Substitutions in an antibody Fv modelled against a GIY-YIG domain-containing protein

The target was a GIY-YIG domain-containing protein from Gammaproteobacteria, with the sequence: MIGTLEDLKDKIAEYCANYRHPDLEAFTLGPLYDLFPEQEGGTVGAEREWNQTWPSNGQAGVYAFLDSDGTLIYIGKSSMKSSVSARLNAYTRYGPEKNCKLKHDGWNVQPRYVFIIGVPRTTSFEAAALEEFLIREIPTSDNVNGI

The starting Fv, numbered sequentially along each chain, was: VH: EVQLQESGPSLVKPSQTLSLTCSVTGDSITSRGWSWIRKFPGNKLEYMGYIDPNEKKKYHPSLKSRISITRDTSKNQYYLQLNSVTTEDTATYYCARQPLDYWGQGTSVTVSS VL: DIVLTQSPATLSVTPGDSVSLSCRASQSVGTNLHWYQQKSHESPRLLIKYASRSMSGIPSRFSGSGSGTDFTLSINSVETEDFGMYFCQQTNKSPSTFGGGTKLEIK

Co-folded model of the target and the binder:
Amino acid sequence: MIGTLEDLKDKIAEYCANYRHPDLEAFTLGPLYDLFPEQEGGTVGAEREWNQTWPSNGQAGVYAFLDSDGTLIYIGKSSMKSSVSARLNAYTRYGPEKNCKLKHDGWNVQPRYVFIIGVPRTTSFEAAALEEFLIREIPTSDNVNGI
Amino acid sequence: EVQLQESGPSLVKPSQTLSLTCSVTGDSITSRGWSWIRKFPGNKLEYMGYIDPNEKKKYHPSLKSRISITRDTSKNQYYLQLNSVTTEDTATYYCARQPLDYWGQGTSVTVSS
Amino acid sequence: DIVLTQSPATLSVTPGDSVSLSCRASQSVGTNLHWYQQKSHESPRLLIKYASRSMSGIPSRFSGSGSGTDFTLSINSVETEDFGMYFCQQTNKSPSTFGGGTKLEIK
């Protein structure tokens, strides 16, 4: 069963409850972006749309691409030398009508949304741990890991 | 199992407001987007609009001046309001869950004097 | 608005025949095209989403193909329960639009 945004949020909460000290600064969950707001309807509520800026704080973190049904396609991370915004710009570009265009055509399922998890700067290395935990715990359509 | 059921008047006079209710069981109306679709005589389907989990609304451009889609989470219901109806609004009205995988049975509405 | 043209308008067949229903878009919709079945006095039923992804519980004799502007719904070995109206819908660009339908009827 391919995971949903709710499964993702539940697994993030599980990671935090079981593996993070409660005094650590919390992850920032979201925002959920609609990459293609010109398309009809979505099954999940997006907080922001493509023509809005990515989070501006240069924060390390994890991102998850979702299809139009709100099911998970791919989970990735920013490295400590990069940010979630820099990674998202590697997947997307402006098209001729200022619409979103994906830079790669190898997607098995076309993305509709991206969900962002900000990892505090003081523990930026957790982005890798969180990504690996989520990929192993939640089926996705395009993360080709042994599940 | 998710079930949807439309309710409301079957006859509305021109210039009045058409008000329909969709009652949802088996799912929370805050977890998904919810749509209204209508089917005119002659089998023409029109996507009227929807309300998303954050209460954002998107409406068909030809209807946006007179349509309103709202919800009541305590009753697990969402609503269609279509103002200033004409005979051209005569149709069967359906509520449906995004991505249109569950539909109500439809309710026939006639606009006539 | 994106116009979807379905052909043929009516398709008369004998059970056991294999058929193809066409949906053509006035501009590219990528794979954001969906197929519905509607029998008399029933609500539409989503068969295929995103051109080729079958919904759970849909008989394997139904399949969808295509991208861009040309799409096909195939029914391999039509059964008596398959007769009715078939609609395509695009969701690539608001407003979402439906085709005019193909009536599948018994010969």

All structures and binding effects described here were predicted by computation, and none was measured in an experiment.

The first mutant combined VH N54Q with VL Y50T and ranked level with its parent, the starting design. VH Gln54 rested against target Gly45 just as the shorter Asn54 had. VL Thr50 did not keep the tyrosine's contact with target Ser68, and the salt bridge from VL Arg53 to target Asp67 also disappeared, both at no evident net cost. The parent was retained.

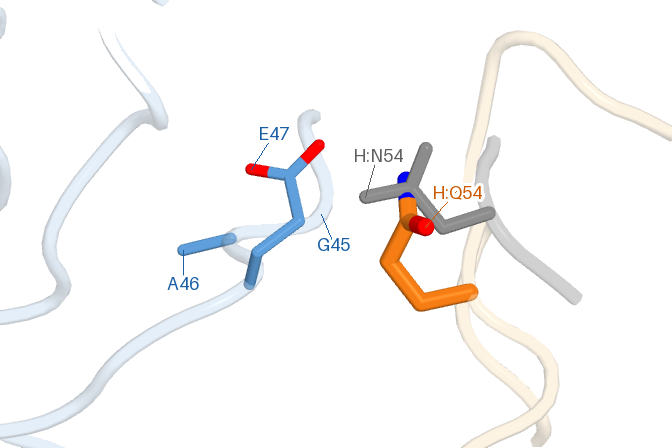
VH N54Q beside target Gly45, Ala46 and Glu47, with the old side chain in gray, the new one in orange and the target in blue. The close-ups each come from a single predicted structure, whose polar contacts are dashed; the text counts only contacts that most of the models share.

VH Y50N and P53N, together with VL Y50F and N92T, were predicted to impair binding severely. In the parent, VH Tyr50 lay against target Gly41 and VH Pro53 against target Val44 and Gly45. Glycine leaves the backbone exposed for a ring to cover, which asparagine may do poorly. The mutant could not be placed reliably on the target, however, so its own contacts were unknown.

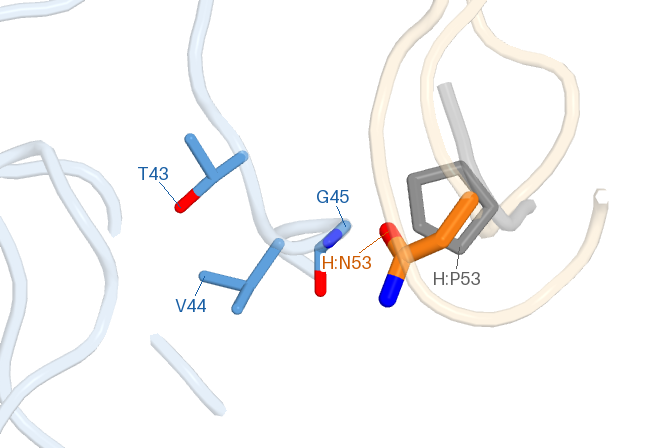
VH P53N overlaid on the parent's pose, with target Thr43, Val44 and Gly45.

A mutant carrying VH S31W and P53R with VL T31Y and R53K also ranked far lower, and its position was uncertain. It put large aromatic rings at two marginal positions and exchanged the compact VH Pro53 for a long, charged residue. Crowding was plausible, as was a change in the VL salt bridge to target Asp67, but the four effects could not be separated.

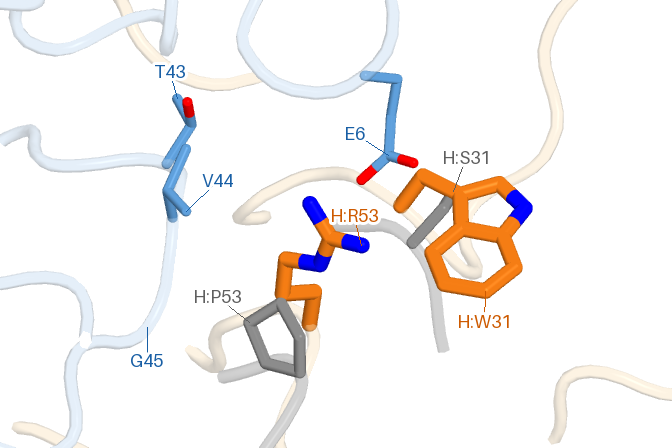
VH P53R and S31W with target Glu6, Thr43, Val44 and Gly45.

Pairing VL K49N with S94Q was expected to reduce affinity sharply. VL Lys49 had formed a salt bridge with target Asp69, which neutral asparagine cannot do. VL Ser94 had hydrogen-bonded to target Glu40 and the backbone of Glu38, where glutamine may have been too long. No dependable model of the complex was available to test either explanation.

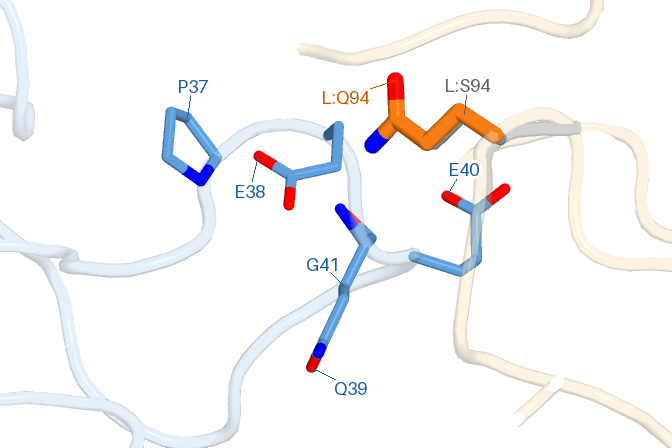
VL S94Q superimposed on the parent's pose, with target Pro37 through Gly41.

With VH Y50F and D52Q and VL R53Y and N92R, the Fv ranked much lower and had no well-defined binding mode. VL Tyr53 lacked the charge that had paired with target Asp67, although the first mutant had lost that bridge without penalty. The missing hydroxyl at VH 50 or the longer residues at VH 52 and VL 92, both at the fringe of the interface, may also have contributed.

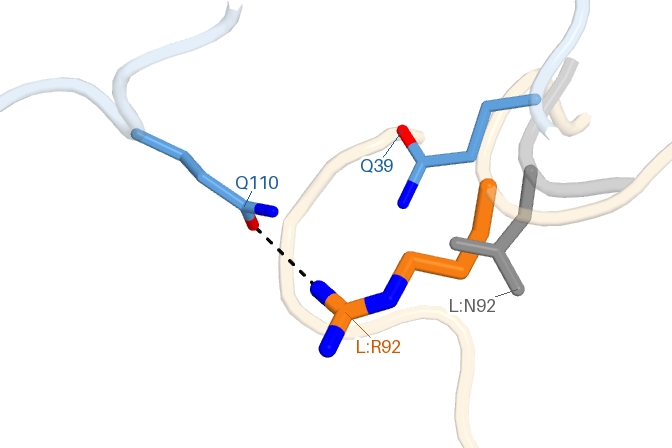
VL N92R near target Gln39 and Gln110.

The combination of VH P53K, K56H and Q98H with VL Y50R was predicted to impair binding greatly. All four original residues had touched the target: VH Pro53 at Val44 and Gly45, VH Lys56 at the Ala46 backbone, VH Gln98 at Gly41, and VL Tyr50 at Ser68. Without a credible pose, no one substitution could be blamed.

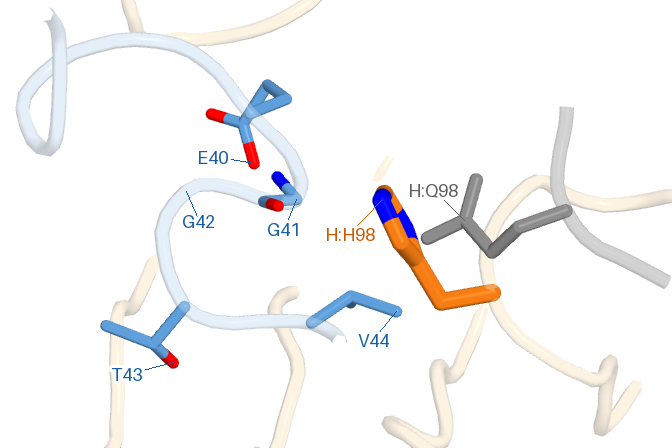
VH Q98H alongside target Glu40 through Val44.

Introducing VH P99R with VL T31N, N32S and K93R led to a far lower rank and left the complex unresolved. The three VL residues had only grazed the target, whereas VH Pro99 had packed against target Thr43. A long, flexible arginine might have disturbed both that contact and the shape of CDR-H3.

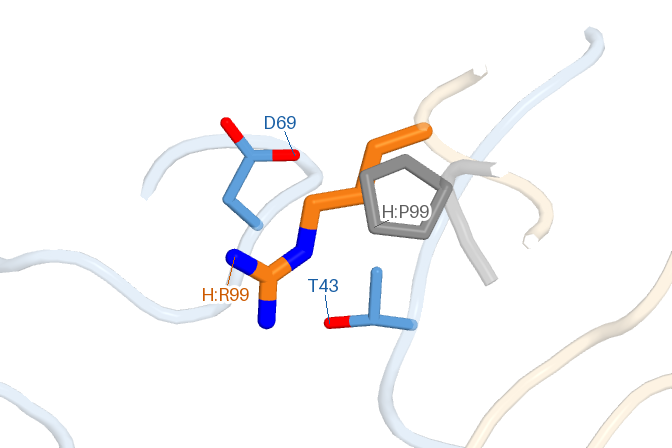
VH P99R with target Thr43 and Asp69.

VH K56I alone was expected to reduce affinity severely. Lys56 in CDR-H2 had hydrogen-bonded to the backbone of target Ala46, and isoleucine has no side-chain donor with which to do so. Although the mutant's placement was uncertain, this single change suggested that the lysine's reach, charge or hydrogen bond mattered considerably.

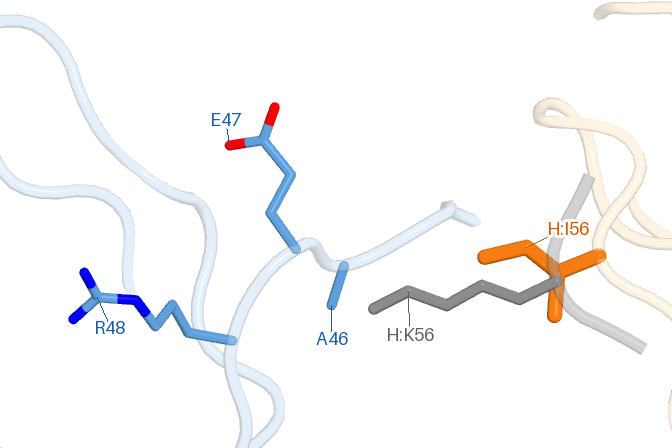
VH K56I next to target Ala46, Glu47 and Arg48.

VH Y50N and P99R, now combined on their own, ranked far below the parent, again without a trustworthy pose. The rings that had met target Gly41 and Thr43 were both removed. At least one exchange, or the pairing itself, was therefore poorly tolerated in the model.

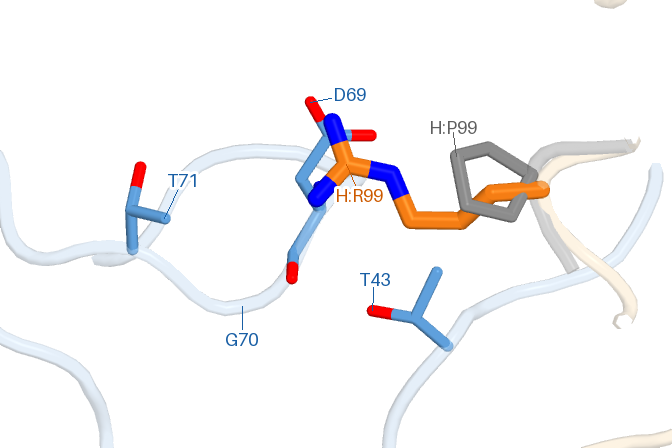
VH P99R laid onto the parent's pose, with target Thr43, Asp69, Gly70 and Thr71.

The single framework substitution VL K49H was predicted to impair binding. The salt bridge to target Asp69 gave way to a glancing contact, and VH Tyr50 no longer packed against target Gly41. Histidine is shorter than lysine and mostly uncharged at neutral pH, which probably made it a poor partner for the aspartate.

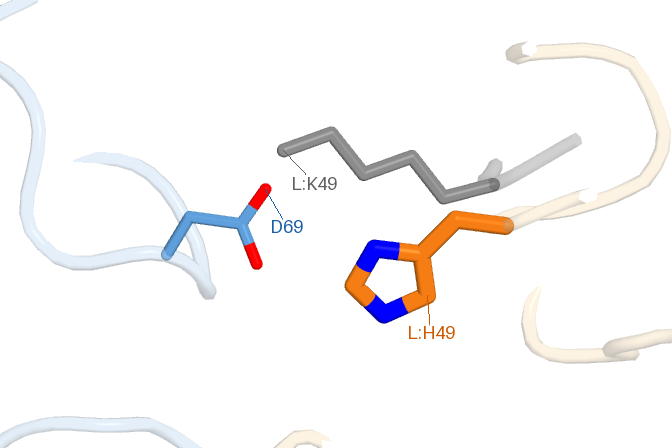
VL K49H and target Asp69.

VL T91K, in CDR-L3, was expected to enhance affinity and became the new parent. Like threonine, lysine packed against target Glu40 and shared a backbone hydrogen bond with it, but formed no salt bridge. The differences lay in VH, where Gly33 gained a backbone hydrogen bond to target Gly42, and Tyr50 and Asp52 closed against the same residue. VH Pro53, Gln98 and Pro99 lost packing with target Gly45, Gly41 and Thr43, respectively. The target loop seemed to have settled differently, for reasons the lysine's own contacts did not explain.

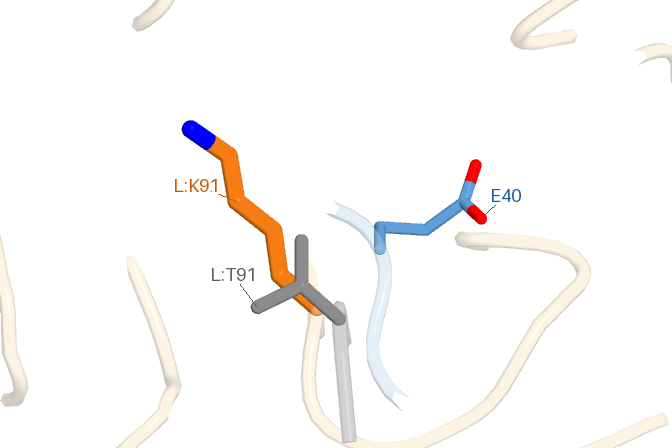
VL T91K beside target Glu40.

Adding VH D52G and P53I and VL R53Q and S94E produced a much lower rank and no reliable placement. VH Gly52 had no side chain to offer target Gly42, VH Ile53 replaced the ring lying on target Thr43 and Val44, and VL Gln53 could not form a salt bridge with target Asp67. VL Glu94 may also have been repelled by target Glu38 and Glu40.

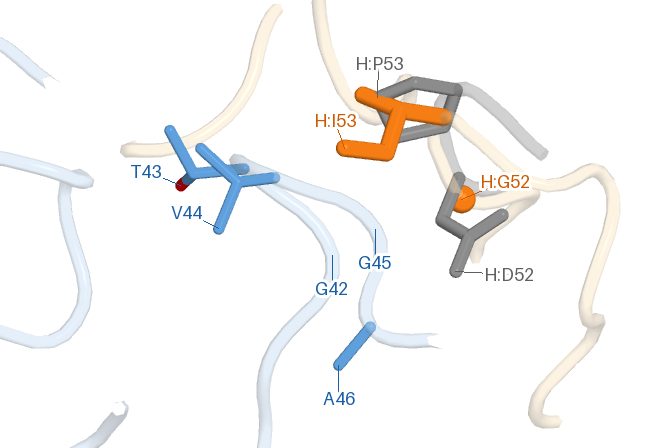
VH P53I and D52G overlaid on the parent's pose, with target Gly42 through Ala46.

VH W34R with N54I was predicted to improve binding, and both were carried forward. VH Ile54 kept the contact with target Gly45 and extended it to Glu47, perhaps by presenting more nonpolar surface than asparagine. Neither residue at VH 34 touched the target steadily, so any effect there was presumably indirect. VH Gln98 gained hydrogen bonds to the backbone and side chain of target Thr43, while those from VH Lys58 to target Pro37 and from VL Ser94 to target Glu40 were lost. Neither substitution could be credited alone.

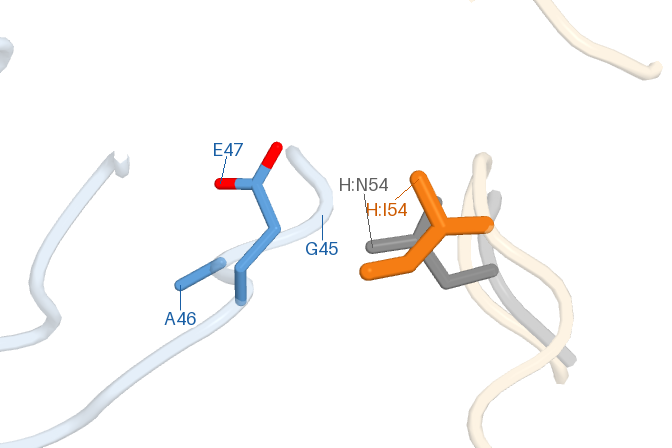
VH N54I with target Gly45, Ala46 and Glu47.

The next mutant joined VH D52F and Q98R to the reversions VH I54N and VL K91T, and was expected to reduce affinity greatly. In the parent, VH Asp52 lay against target Gly42, and VH Gln98 hydrogen-bonded to target Gly41 and Thr43. Larger residues might not have fitted so close to the loop, but the pose was too uncertain to distinguish this from the effect of the reversions.

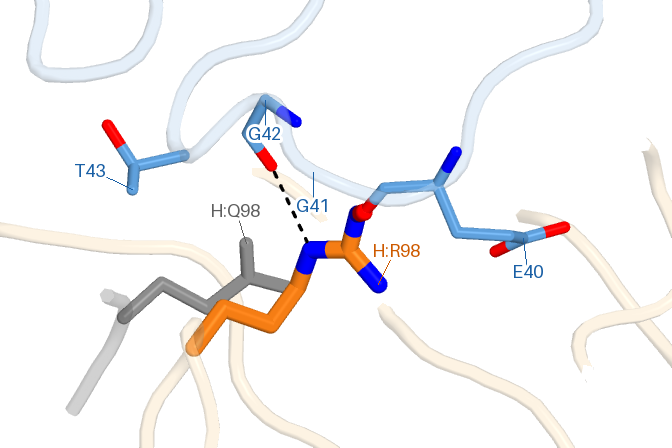
VH Q98R alongside target Glu40 through Thr43.

VH S31N, R32K and D52K with VL S94D ranked far lower as well, with no convincing arrangement on the target. The two CDR-H1 positions had made only slight contact. More likely causes were the charge reversal at VH 52, beside target Gly42, and the new acid at VL 94, whose backbone had bonded to that of the acidic target Glu38.

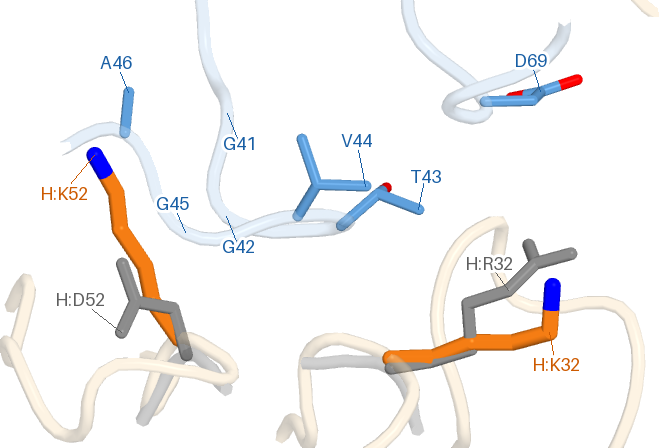
VH D52K and R32K superimposed on the parent's pose, with target Gly41 through Ala46 and Asp69.

VH E55G with VL Y50R, K91T and N92G was predicted to improve binding, and all four were kept. VL Arg50 preserved the hydrogen bond that tyrosine had made to target Ser68 in the parent and added salt bridges to Asp67 and Asp69 on either side. This charge pairing was the likeliest source of the gain, although it was not isolated, and Y50R had earlier appeared in a much lower-ranked combination. VH Gly55 made no steady contact, and VL Gly92 only brushed target Glu38 and Gln39. VL Ser94 gained packing with target Glu40, while VL Asn32 lost a hydrogen bond to target Gln39. The restored VL Thr91 still held target Glu40, and the VH contacts with target Gly42 survived without the lysine.

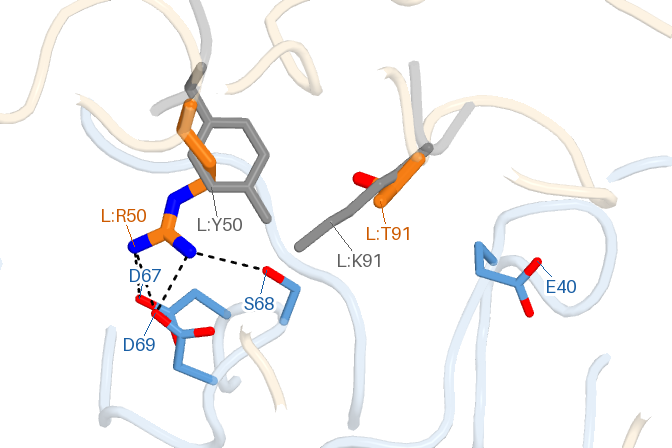
VL Y50R and K91T with target Glu40, Asp67, Ser68 and Asp69.

This mutant was the best design overall, ranking far above the start with a confidently modelled interface. It retained VH W34R, N54I and E55G and VL Y50R and N92G, giving the sequence: VH: EVQLQESGPSLVKPSQTLSLTCSVTGDSITSRGRSWIRKFPGNKLEYMGYIDPIGKKKYHPSLKSRISITRDTSKNQYYLQLNSVTTEDTATYYCARQPLDYWGQGTSVTVSS VL: DIVLTQSPATLSVTPGDSVSLSCRASQSVGTNLHWYQQKSHESPRLLIKRASRSMSGIPSRFSGSGSGTDFTLSINSVETEDFGMYFCQQTGKSPSTFGGGTKLEIK

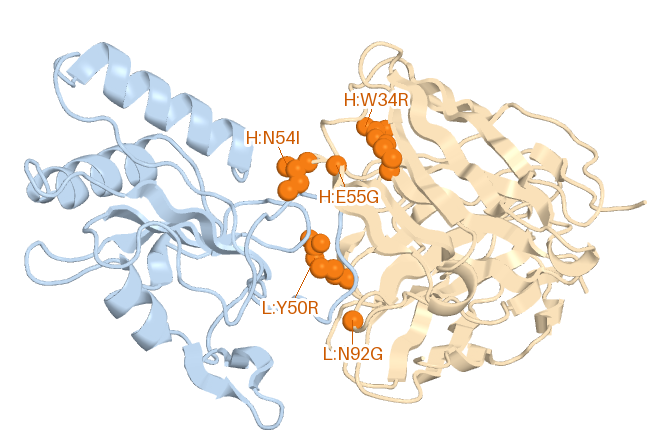
The final complex, with the target in pale blue, the Fv in pale orange and the side chains that differ from the start as orange spheres.

Overall, the predictions favored close packing and backbone hydrogen bonds along the target's glycine-rich loop from Glu38 to Glu47. Target Glu40 was held by VH Tyr47 and VL Thr91, Ser94 and Ser96, with lysine also accepted at VL 91. Target Gly41 to Val44 was met by the backbone of VH Gly33, the rings of VH Tyr50 and Pro53, the short VH Asp52 and the amide of VH Gln98. At the end of the loop, the best design used nonpolar VH Ile54 against target Gly45 and Glu47, and VH Lys56 as a long donor to Ala46. The acidic target loop from Asp67 to Asp69 was best matched by long, positively charged side chains, VL Lys49 and Arg50.

The clearest changes to avoid were VH K56I and VL K49H, each predicted to impair binding on its own. Every mutant that replaced VH Tyr50, Asp52, Pro53, Gln98 or Pro99, or VL Ser94, also ranked far lower. Those substitutions always came in groups, so the predictions favored keeping these residues without showing that each was indispensable.